Changes to an antibody Fv against a DUF86 domain-containing protein

The target is a DUF86 domain-containing protein from Archaea.

Target sequence: MSERSISMYLADMLEAVDRICDYTSEMKYSSFSENDMVVDAVLRNLEVLGEAARYVPSETRNKYAEIPWTSLVGLRNIVIHHYHGVDLENIWQIARKDLPPLRKILKAALAEQE

Starting binder, heavy chain (HC) and light chain (LC), each numbered sequentially: VH: QVQLVQSGAEVKKPGASVKVSCRASGYTLTRSLLHWVRQAPGQGLEWMGWSNIKRGLINYTQKFQGRVTLTTDTSINTAYMELSRLRPDDTAVYYCARLVILRGGTHVIDPWGQGTLVTVSS VL: QSVLTQPPSASGSPGQSVTISCTGTSNYVVYSEFISWYQHHPGKAPKLMIYEVSKRHSGVPDRFSGSKSGNTASLTVSGLQAEDEADYYCNSYGFTNREVFGGGTKLTVL

The structures and effects described here are computed, not measured: they are what a structure prediction model leads us to expect, and real binding may differ.

1. Could HC L57Y give the binder a tighter hold on the target? Leu57 sits in CDR-H2, where it packs against the target's Glu66. Result: Yes, a tighter hold is predicted, and the change is carried forward. Tyr57 still packs on Glu66 and now also reaches the target's Ile105. Elsewhere, LC Glu33 gains a hydrogen bond to Asn77, and LC Asn97 packs on Pro68. The likely reason is size: tyrosine's larger aromatic side chain can cover more of the target than leucine's.

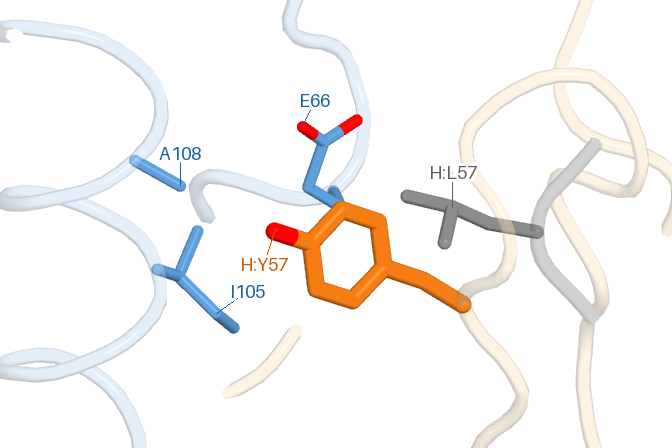
HC L57Y in CDR-H2, with the target's Glu66, Ile105 and Ala108; the old side chain is gray, the new one orange and the target's residues blue. Throughout, dashed lines are the polar contacts of just the one model drawn; the text counts only contacts that most of the models share.

2. Up, down, or flat: what happens to binding after LC Y28E + Y31F + G94M + T96I? The first two positions are in CDR-L1, the others in CDR-L3. Tyr28 has no steady contact with the target. Tyr31 packs on Ile78 and His82, Gly94 makes a backbone hydrogen bond to Ser71, and Thr96 only grazes Pro68, Ser71 and Asp98. Result: Down, by the prediction, so the best design so far stands. Glu28 still touches nothing steadily, Phe31 loses its contacts, and Met94 merely brushes Ser71. Ile96 does pack on Asp98, but an oily side chain is a poor partner for a charged one, which may be part of the trouble. The four changes came together, so none can be blamed alone.

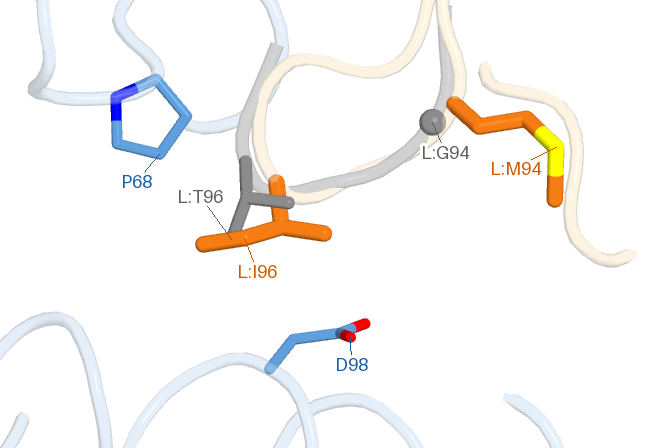
LC T96I and G94M in CDR-L3, with the target's Pro68 and Asp98.

3. Is HC L29S + H107Q with LC Y28D + F95W an upgrade over the best design so far? Leu29, in CDR-H1, and LC Tyr28 have no steady target contact. His107, in CDR-H3, packs on Thr70 and hydrogen-bonds to it through both backbone and side chain. LC Phe95, in CDR-L3, packs on the target's Ser71, Leu72, Ile94, Asp98 and Leu99. Result: No, it's a large predicted downgrade, and nothing is kept. The model finds no placement of this variant that can be trusted, so there are no new contacts to read and no way to say which change does the damage.

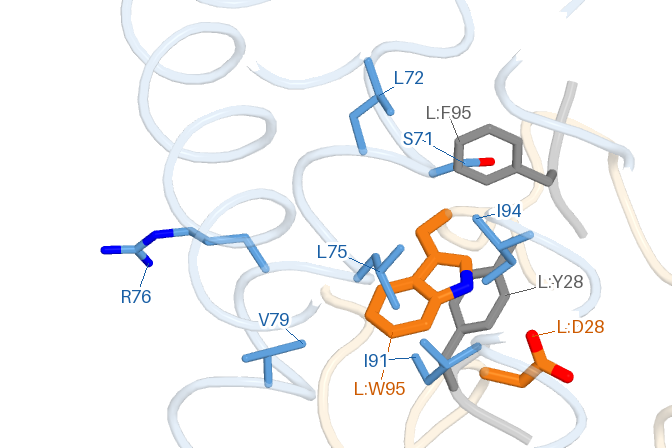
LC F95W and Y28D, laid onto the earlier design's pose, with the target's Ser71, Leu72, Leu75, Arg76, Val79, Ile91 and Ile94.

4. Would HC R103E + LC F95W help or hurt the interaction with the target? Arg103, in CDR-H3, only grazes Ser58. LC Phe95 still has the five contacts listed in step 3. Result: Help, according to the prediction, and both changes are carried forward. Glu103 packs on Ser58, hydrogen-bonds to it, and makes a backbone hydrogen bond to Arg61. Trp95 keeps all five of phenylalanine's contacts, adds Pro68 and Leu75, and hydrogen-bonds to Asp98. Nearby, HC Ile101 now packs on Ala65, HC Leu102 makes a backbone hydrogen bond to Arg61, and LC Asn27 hydrogen-bonds to Asn90, while LC Asn97 lets go of Pro68. Tryptophan is larger than phenylalanine and can hydrogen-bond, which probably contributes, but this step cannot separate its share from that of Glu103.

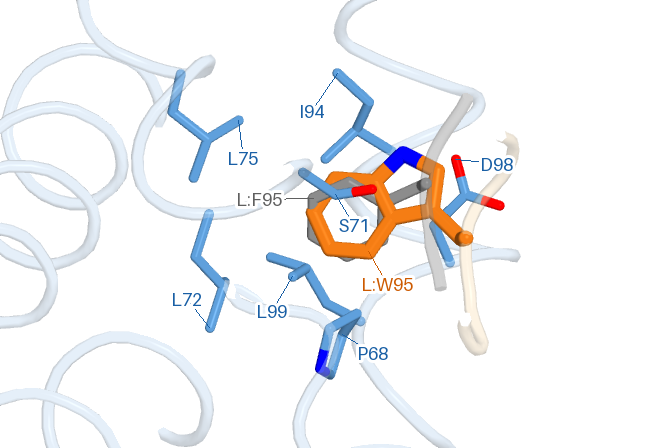
LC F95W in CDR-L3, with the target's Pro68, Ser71, Leu72, Leu75, Ile94, Asp98 and Leu99.

5. Is LC W95Y tolerated without loss of affinity? Trp95 now packs on seven target residues, from Pro68 to Leu99, and hydrogen-bonds to Asp98. Result: No, some affinity is predicted to be lost, and Trp95 stays. Tyr95 packs on Ile78, Asn90 and Ile94 and hydrogen-bonds to Asn90. LC Gly94 regains its backbone hydrogen bond to Ser71 and LC Asn97 its packing on Pro68, but LC Tyr31 loses a backbone hydrogen bond to Asn77. This change was made alone, so the comparison is clean: tyrosine's smaller ring likely covers too little of this mostly greasy patch.

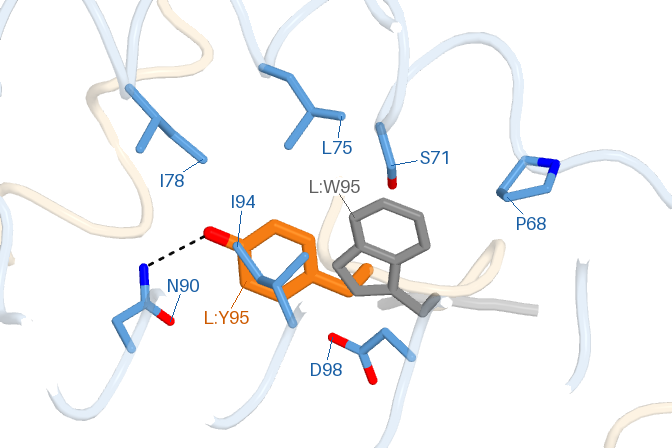
LC W95Y in CDR-L3, with the target's Pro68, Ser71, Leu75, Ile78, Asn90, Ile94 and Asp98.

6. Could HC H107S with LC V30T + Y93V + T96G give the binder a tighter hold on the target? HC His107 packs on Thr70 and hydrogen-bonds to it twice over, as in step 3. LC Val30, in CDR-L1, packs on His81. LC Tyr93, in CDR-L3, packs on Thr70 and Ser71 and hydrogen-bonds to the backbone of Thr70. LC Thr96 just grazes Pro68. Result: Yes, a tighter hold is predicted, and all four changes are carried forward. Ser107 keeps both kinds of hydrogen bond to Thr70, though not the packing. Thr30 and Val93 have no steady contact, and Gly96 grazes Pro68 much as before. HC Arg55 gains a hydrogen bond to the backbone of Lys63 but no longer packs on Glu66. On balance contacts are lost, so they do not explain the gain.

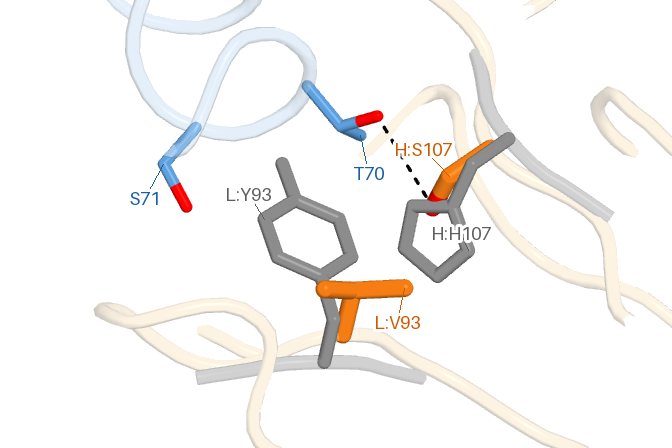
LC Y93V and HC H107S, with the target's Thr70 and Ser71.

7. Up, down, or flat: what happens to binding after HC Y57W + G104L + S107R with LC Y31T? Tyr57 packs on Glu66 and Ile105, Gly104 grazes Arg61 and Val73, and Ser107 holds Thr70 by hydrogen bonds. LC Tyr31 packs on His81 and makes a backbone hydrogen bond to Asn77. Result: Down, and by a large predicted margin, so the best design so far is unchanged. Again the model offers no trustworthy placement, so the new contacts are unknown and the four changes cannot be told apart.

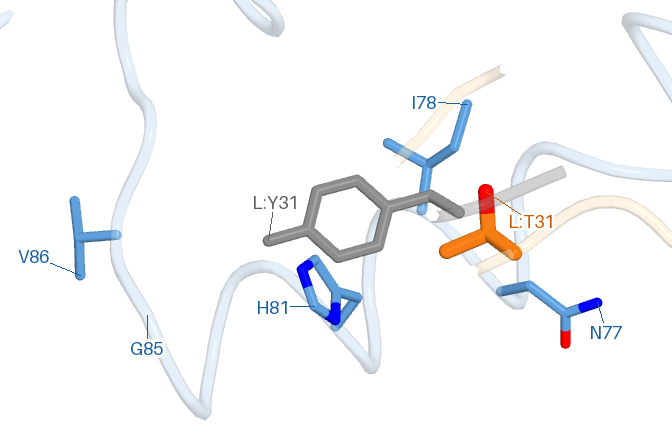
LC Y31T in CDR-L1, with the target's Asn77, Ile78, His81, Gly85 and Val86.

8. Is HC W50D + G105Q an upgrade over the best design so far? Trp50, in CDR-H2, packs on Glu66. Gly105, in CDR-H3, makes a backbone hydrogen bond to Thr70. Result: No, it's a large predicted downgrade, and neither change is kept. Asp50 has no steady contact. Gln105 loses the hydrogen bond and only skims Arg54, Arg61, Thr70 and Val73. HC Ile101 also stops packing on Ala65, and HC Glu103 loses its hydrogen bond to Ser58. One plausible factor is charge, since aspartate brings a negative group to a spot that faces the target's negative Glu66.

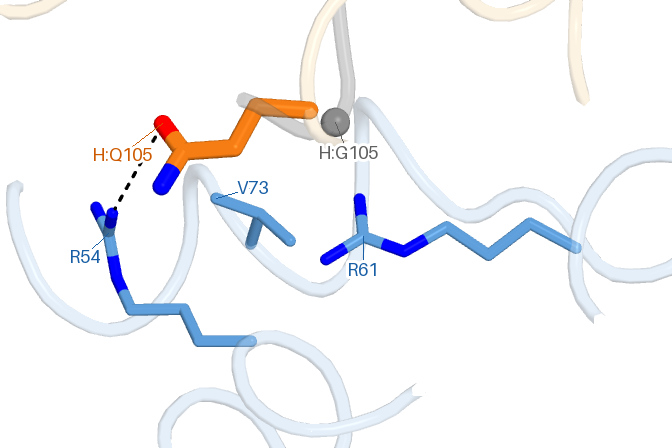
HC G105Q in CDR-H3, with the target's Arg54, Arg61 and Val73.

9. Would HC L33P + LC G94A help or hurt the interaction with the target? Leu33, in CDR-H1, packs on Ala65, and LC Gly94 lightly touches Ser71. Result: Hurt, by the prediction, so both residues stay as they were. At the two positions themselves little changes: Pro33 still packs on Ala65, and Ala94 still brushes Ser71. The differences lie elsewhere. HC Tyr57 loses Ile105, HC Ser107 loses its backbone hydrogen bond to Thr70, and HC Arg55 trades its hydrogen bond to the Lys63 backbone for packing on Glu66, while HC Asn52 gains a hydrogen bond to that same backbone. The lost contacts may account for the drop, but which change causes it is unclear.

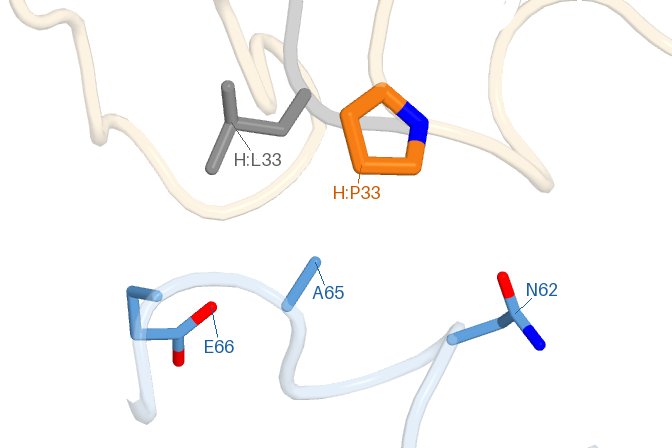
HC L33P in CDR-H1, with the target's Asn62, Ala65 and Glu66.

10. Is HC R55G tolerated without loss of affinity? Arg55, in CDR-H2, forms salt bridges with the target's Glu66 and Glu112, packs on Tyr64 and hydrogen-bonds to the backbone of Lys63. Result: No, affinity is predicted to fall, and Arg55 stays. Gly55 has no side chain to offer and makes no steady contact. HC Lys54 picks up a salt bridge with Glu112, which seems only partial compensation. The likely reason is charge: a positive side chain suits a spot between two acids.

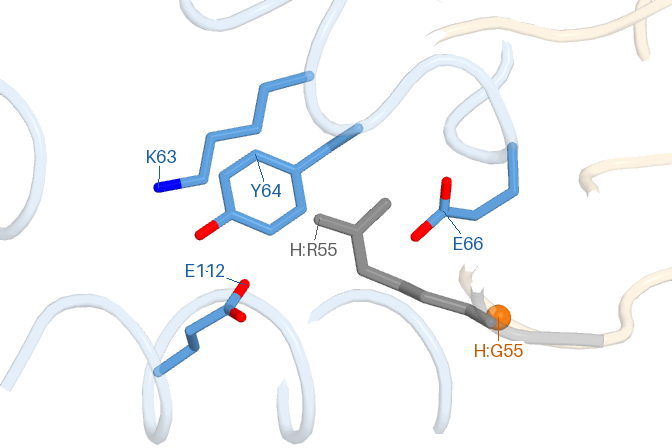
HC R55G in CDR-H2, with the target's Lys63, Tyr64, Glu66 and Glu112.

11. Could HC L99M + LC E33D give the binder a tighter hold on the target? Leu99, in CDR-H3, grazes Asn62 and Ala65. LC Glu33, in CDR-L1, grazes Asn77. Result: Yes, a tighter hold is predicted, and both changes are carried forward. Met99 touches the same two residues just as lightly, while Asp33 hydrogen-bonds to Asn77. HC Arg55 packs on Glu66 again but gives up its hydrogen bond to the Lys63 backbone. The new polar contact at Asn77 is a reasonable candidate for the gain, though the two changes were not tested apart.

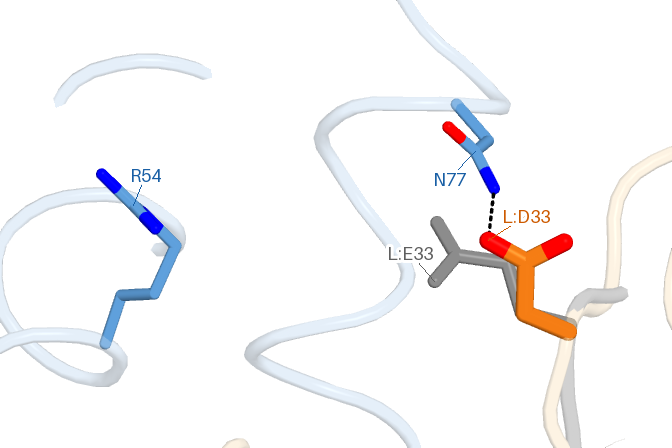
LC E33D in CDR-L1, with the target's Arg54 and Asn77.

12. Up, down, or flat: what happens to binding after HC Y57V + G105Y with LC Y31R + W95S? Before the changes, Tyr57 packs on Glu66 and Ile105, Gly105 makes its backbone hydrogen bond to Thr70, LC Tyr31 holds Asn77 and His81, and LC Trp95 covers its broad patch and bonds to Asp98. Result: Down, with a large predicted loss, so none of the four is kept. The binder now sits differently on the target. Val57 touches nothing steadily. Tyr105 packs on Ser71, Gly74, Leu75, Ile78 and Ile94 and makes a backbone hydrogen bond to Asn77. LC Arg31 packs on Tyr55 and on Arg54, a residue of like charge, and LC Ser95 only skims Glu51, Arg54 and Arg76. Serine is far too small to replace tryptophan's packing, which probably matters, but the changes remain entangled.

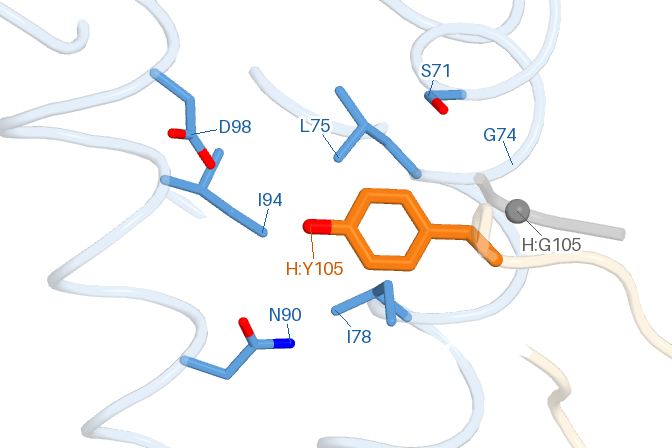
HC G105Y in CDR-H3, with the old binder laid onto the new pose and the target's Ser71, Gly74, Leu75, Ile78, Asn90, Ile94 and Asp98.

13. Is HC R31Y an upgrade over the best design so far? Arg31, in CDR-H1, only grazes the target's Asn62. Result: No, it's a predicted downgrade, and Arg31 stays. Yet Tyr31 grazes Asn62, Lys63 and Ala65, HC Arg55 regains its hydrogen bond to the Lys63 backbone, and LC Phe34 adds packing on Gly74. The contacts, if anything, improve, so they do not explain the result.

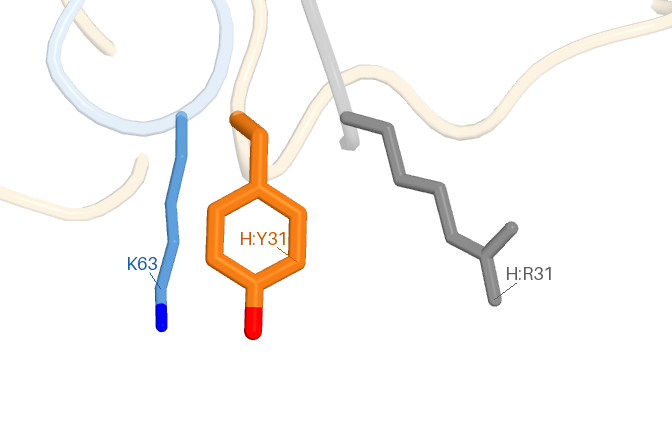
HC R31Y in CDR-H1, with the target's Lys63.

14. Would HC I101V + LC Y28D help or hurt the interaction with the target? Ile101, in CDR-H3, packs on Arg61, Asn62, Ala65 and Trp69 and makes a backbone hydrogen bond to Asn62. LC Tyr28 has no steady contact. Result: Neither, really; predicted binding is about the same, and the best design so far is kept. Val101 still packs on Arg61 and Trp69 and keeps the backbone hydrogen bond. Asp28 touches nothing steadily, and LC Asn27 loses its hydrogen bond to Asn90. Valine is slightly smaller than isoleucine but just as greasy, which may be why so little changes.

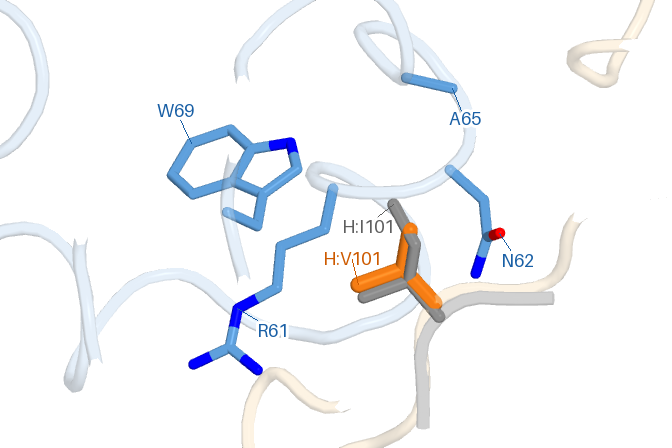
HC I101V in CDR-H3, with the target's Arg61, Asn62, Ala65 and Trp69.

15. Is HC R31Y + N52Q tolerated without loss of affinity? Arg31 grazes Asn62, and Asn52, in CDR-H2, hydrogen-bonds to Glu66. Result: Yes, tolerated, with predicted affinity about unchanged, though the pair does not replace the best design so far. Tyr31 grazes Asn62 and Lys63, while Gln52 merely grazes Glu66. HC Arg55 gains the hydrogen bond to the Lys63 backbone but stops packing on Glu66. LC Phe34 packs on Gly74, and LC Gly94 loses its backbone hydrogen bond to Ser71. R31Y looked worse alone in step 13, and the contacts do not show why adding N52Q should offset that.

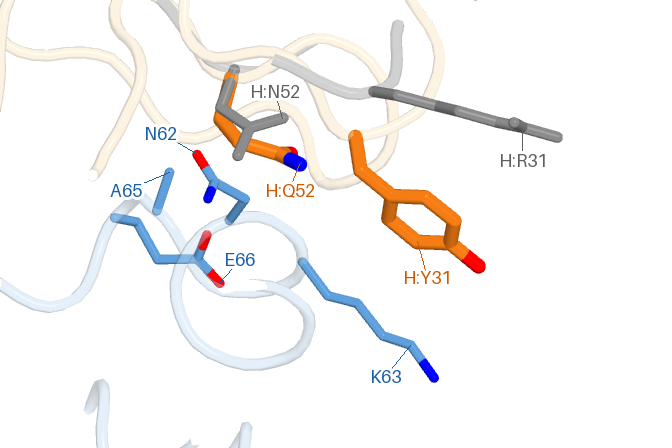
HC N52Q and R31Y, with the target's Asn62, Lys63, Ala65 and Glu66.

The best design overall is the one from step 11. It carries HC L57Y, L99M, R103E and H107S, and LC V30T, E33D, Y93V, F95W and T96G. It is predicted to bind far better than the starting design.

Final binder: VH: QVQLVQSGAEVKKPGASVKVSCRASGYTLTRSLLHWVRQAPGQGLEWMGWSNIKRGYINYTQKFQGRVTLTTDTSINTAYMELSRLRPDDTAVYYCARMVILEGGTSVIDPWGQGTLVTVSS VL: QSVLTQPPSASGSPGQSVTISCTGTSNYVTYSDFISWYQHHPGKAPKLMIYEVSKRHSGVPDRFSGSKSGNTASLTVSGLQAEDEADYYCNSVGWGNREVFGGGTKLTVL

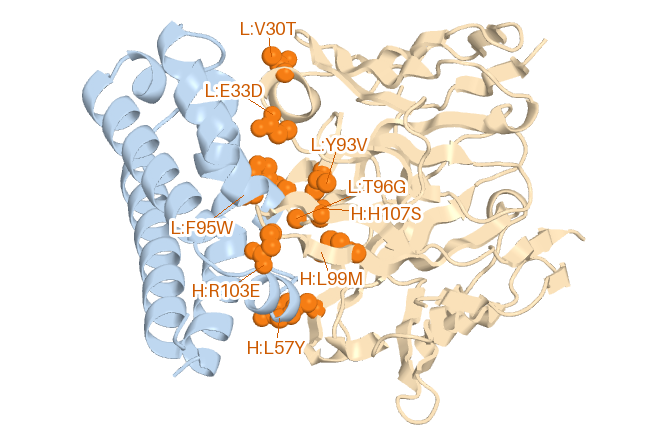
The whole final complex, target pale blue and binder pale orange, with the side chains that differ from the start as orange spheres.

What does this target want from a binder? The predictions favor a large aromatic side chain at LC 95, over the greasy patch formed by Pro68, Leu72, Leu75, Ile94 and Leu99. Tryptophan beats tyrosine there in a direct test, and its hydrogen bond to Asp98 may help. They favor arginine at HC 55, facing the acids Glu66 and Glu112, and tyrosine rather than leucine at HC 57, beside Glu66 and Ile105. At HC 101, a greasy side chain of medium size seems to be enough, with isoleucine and valine about equal.

Other lessons are less certain, because changes came in groups. At HC 107, both histidine and serine hydrogen-bond to Thr70, and serine belongs to the best design. Glu103 in HC and Asp33 in LC both arrived in steps that helped, with polar contacts to Ser58 and Asn77. Every set that replaced LC Tyr31 did worse, as did both that replaced HC Gly105, so keeping those two residues is the cautious choice.

What should be avoided? The predictions speak against removing the positive charge at HC 55 and against shrinking the ring at LC 95. More tentatively, they advise against a negative charge at HC 50, near Glu66. Finally, counting contacts is not enough: step 6 gains while losing several, and step 13 slips while adding some.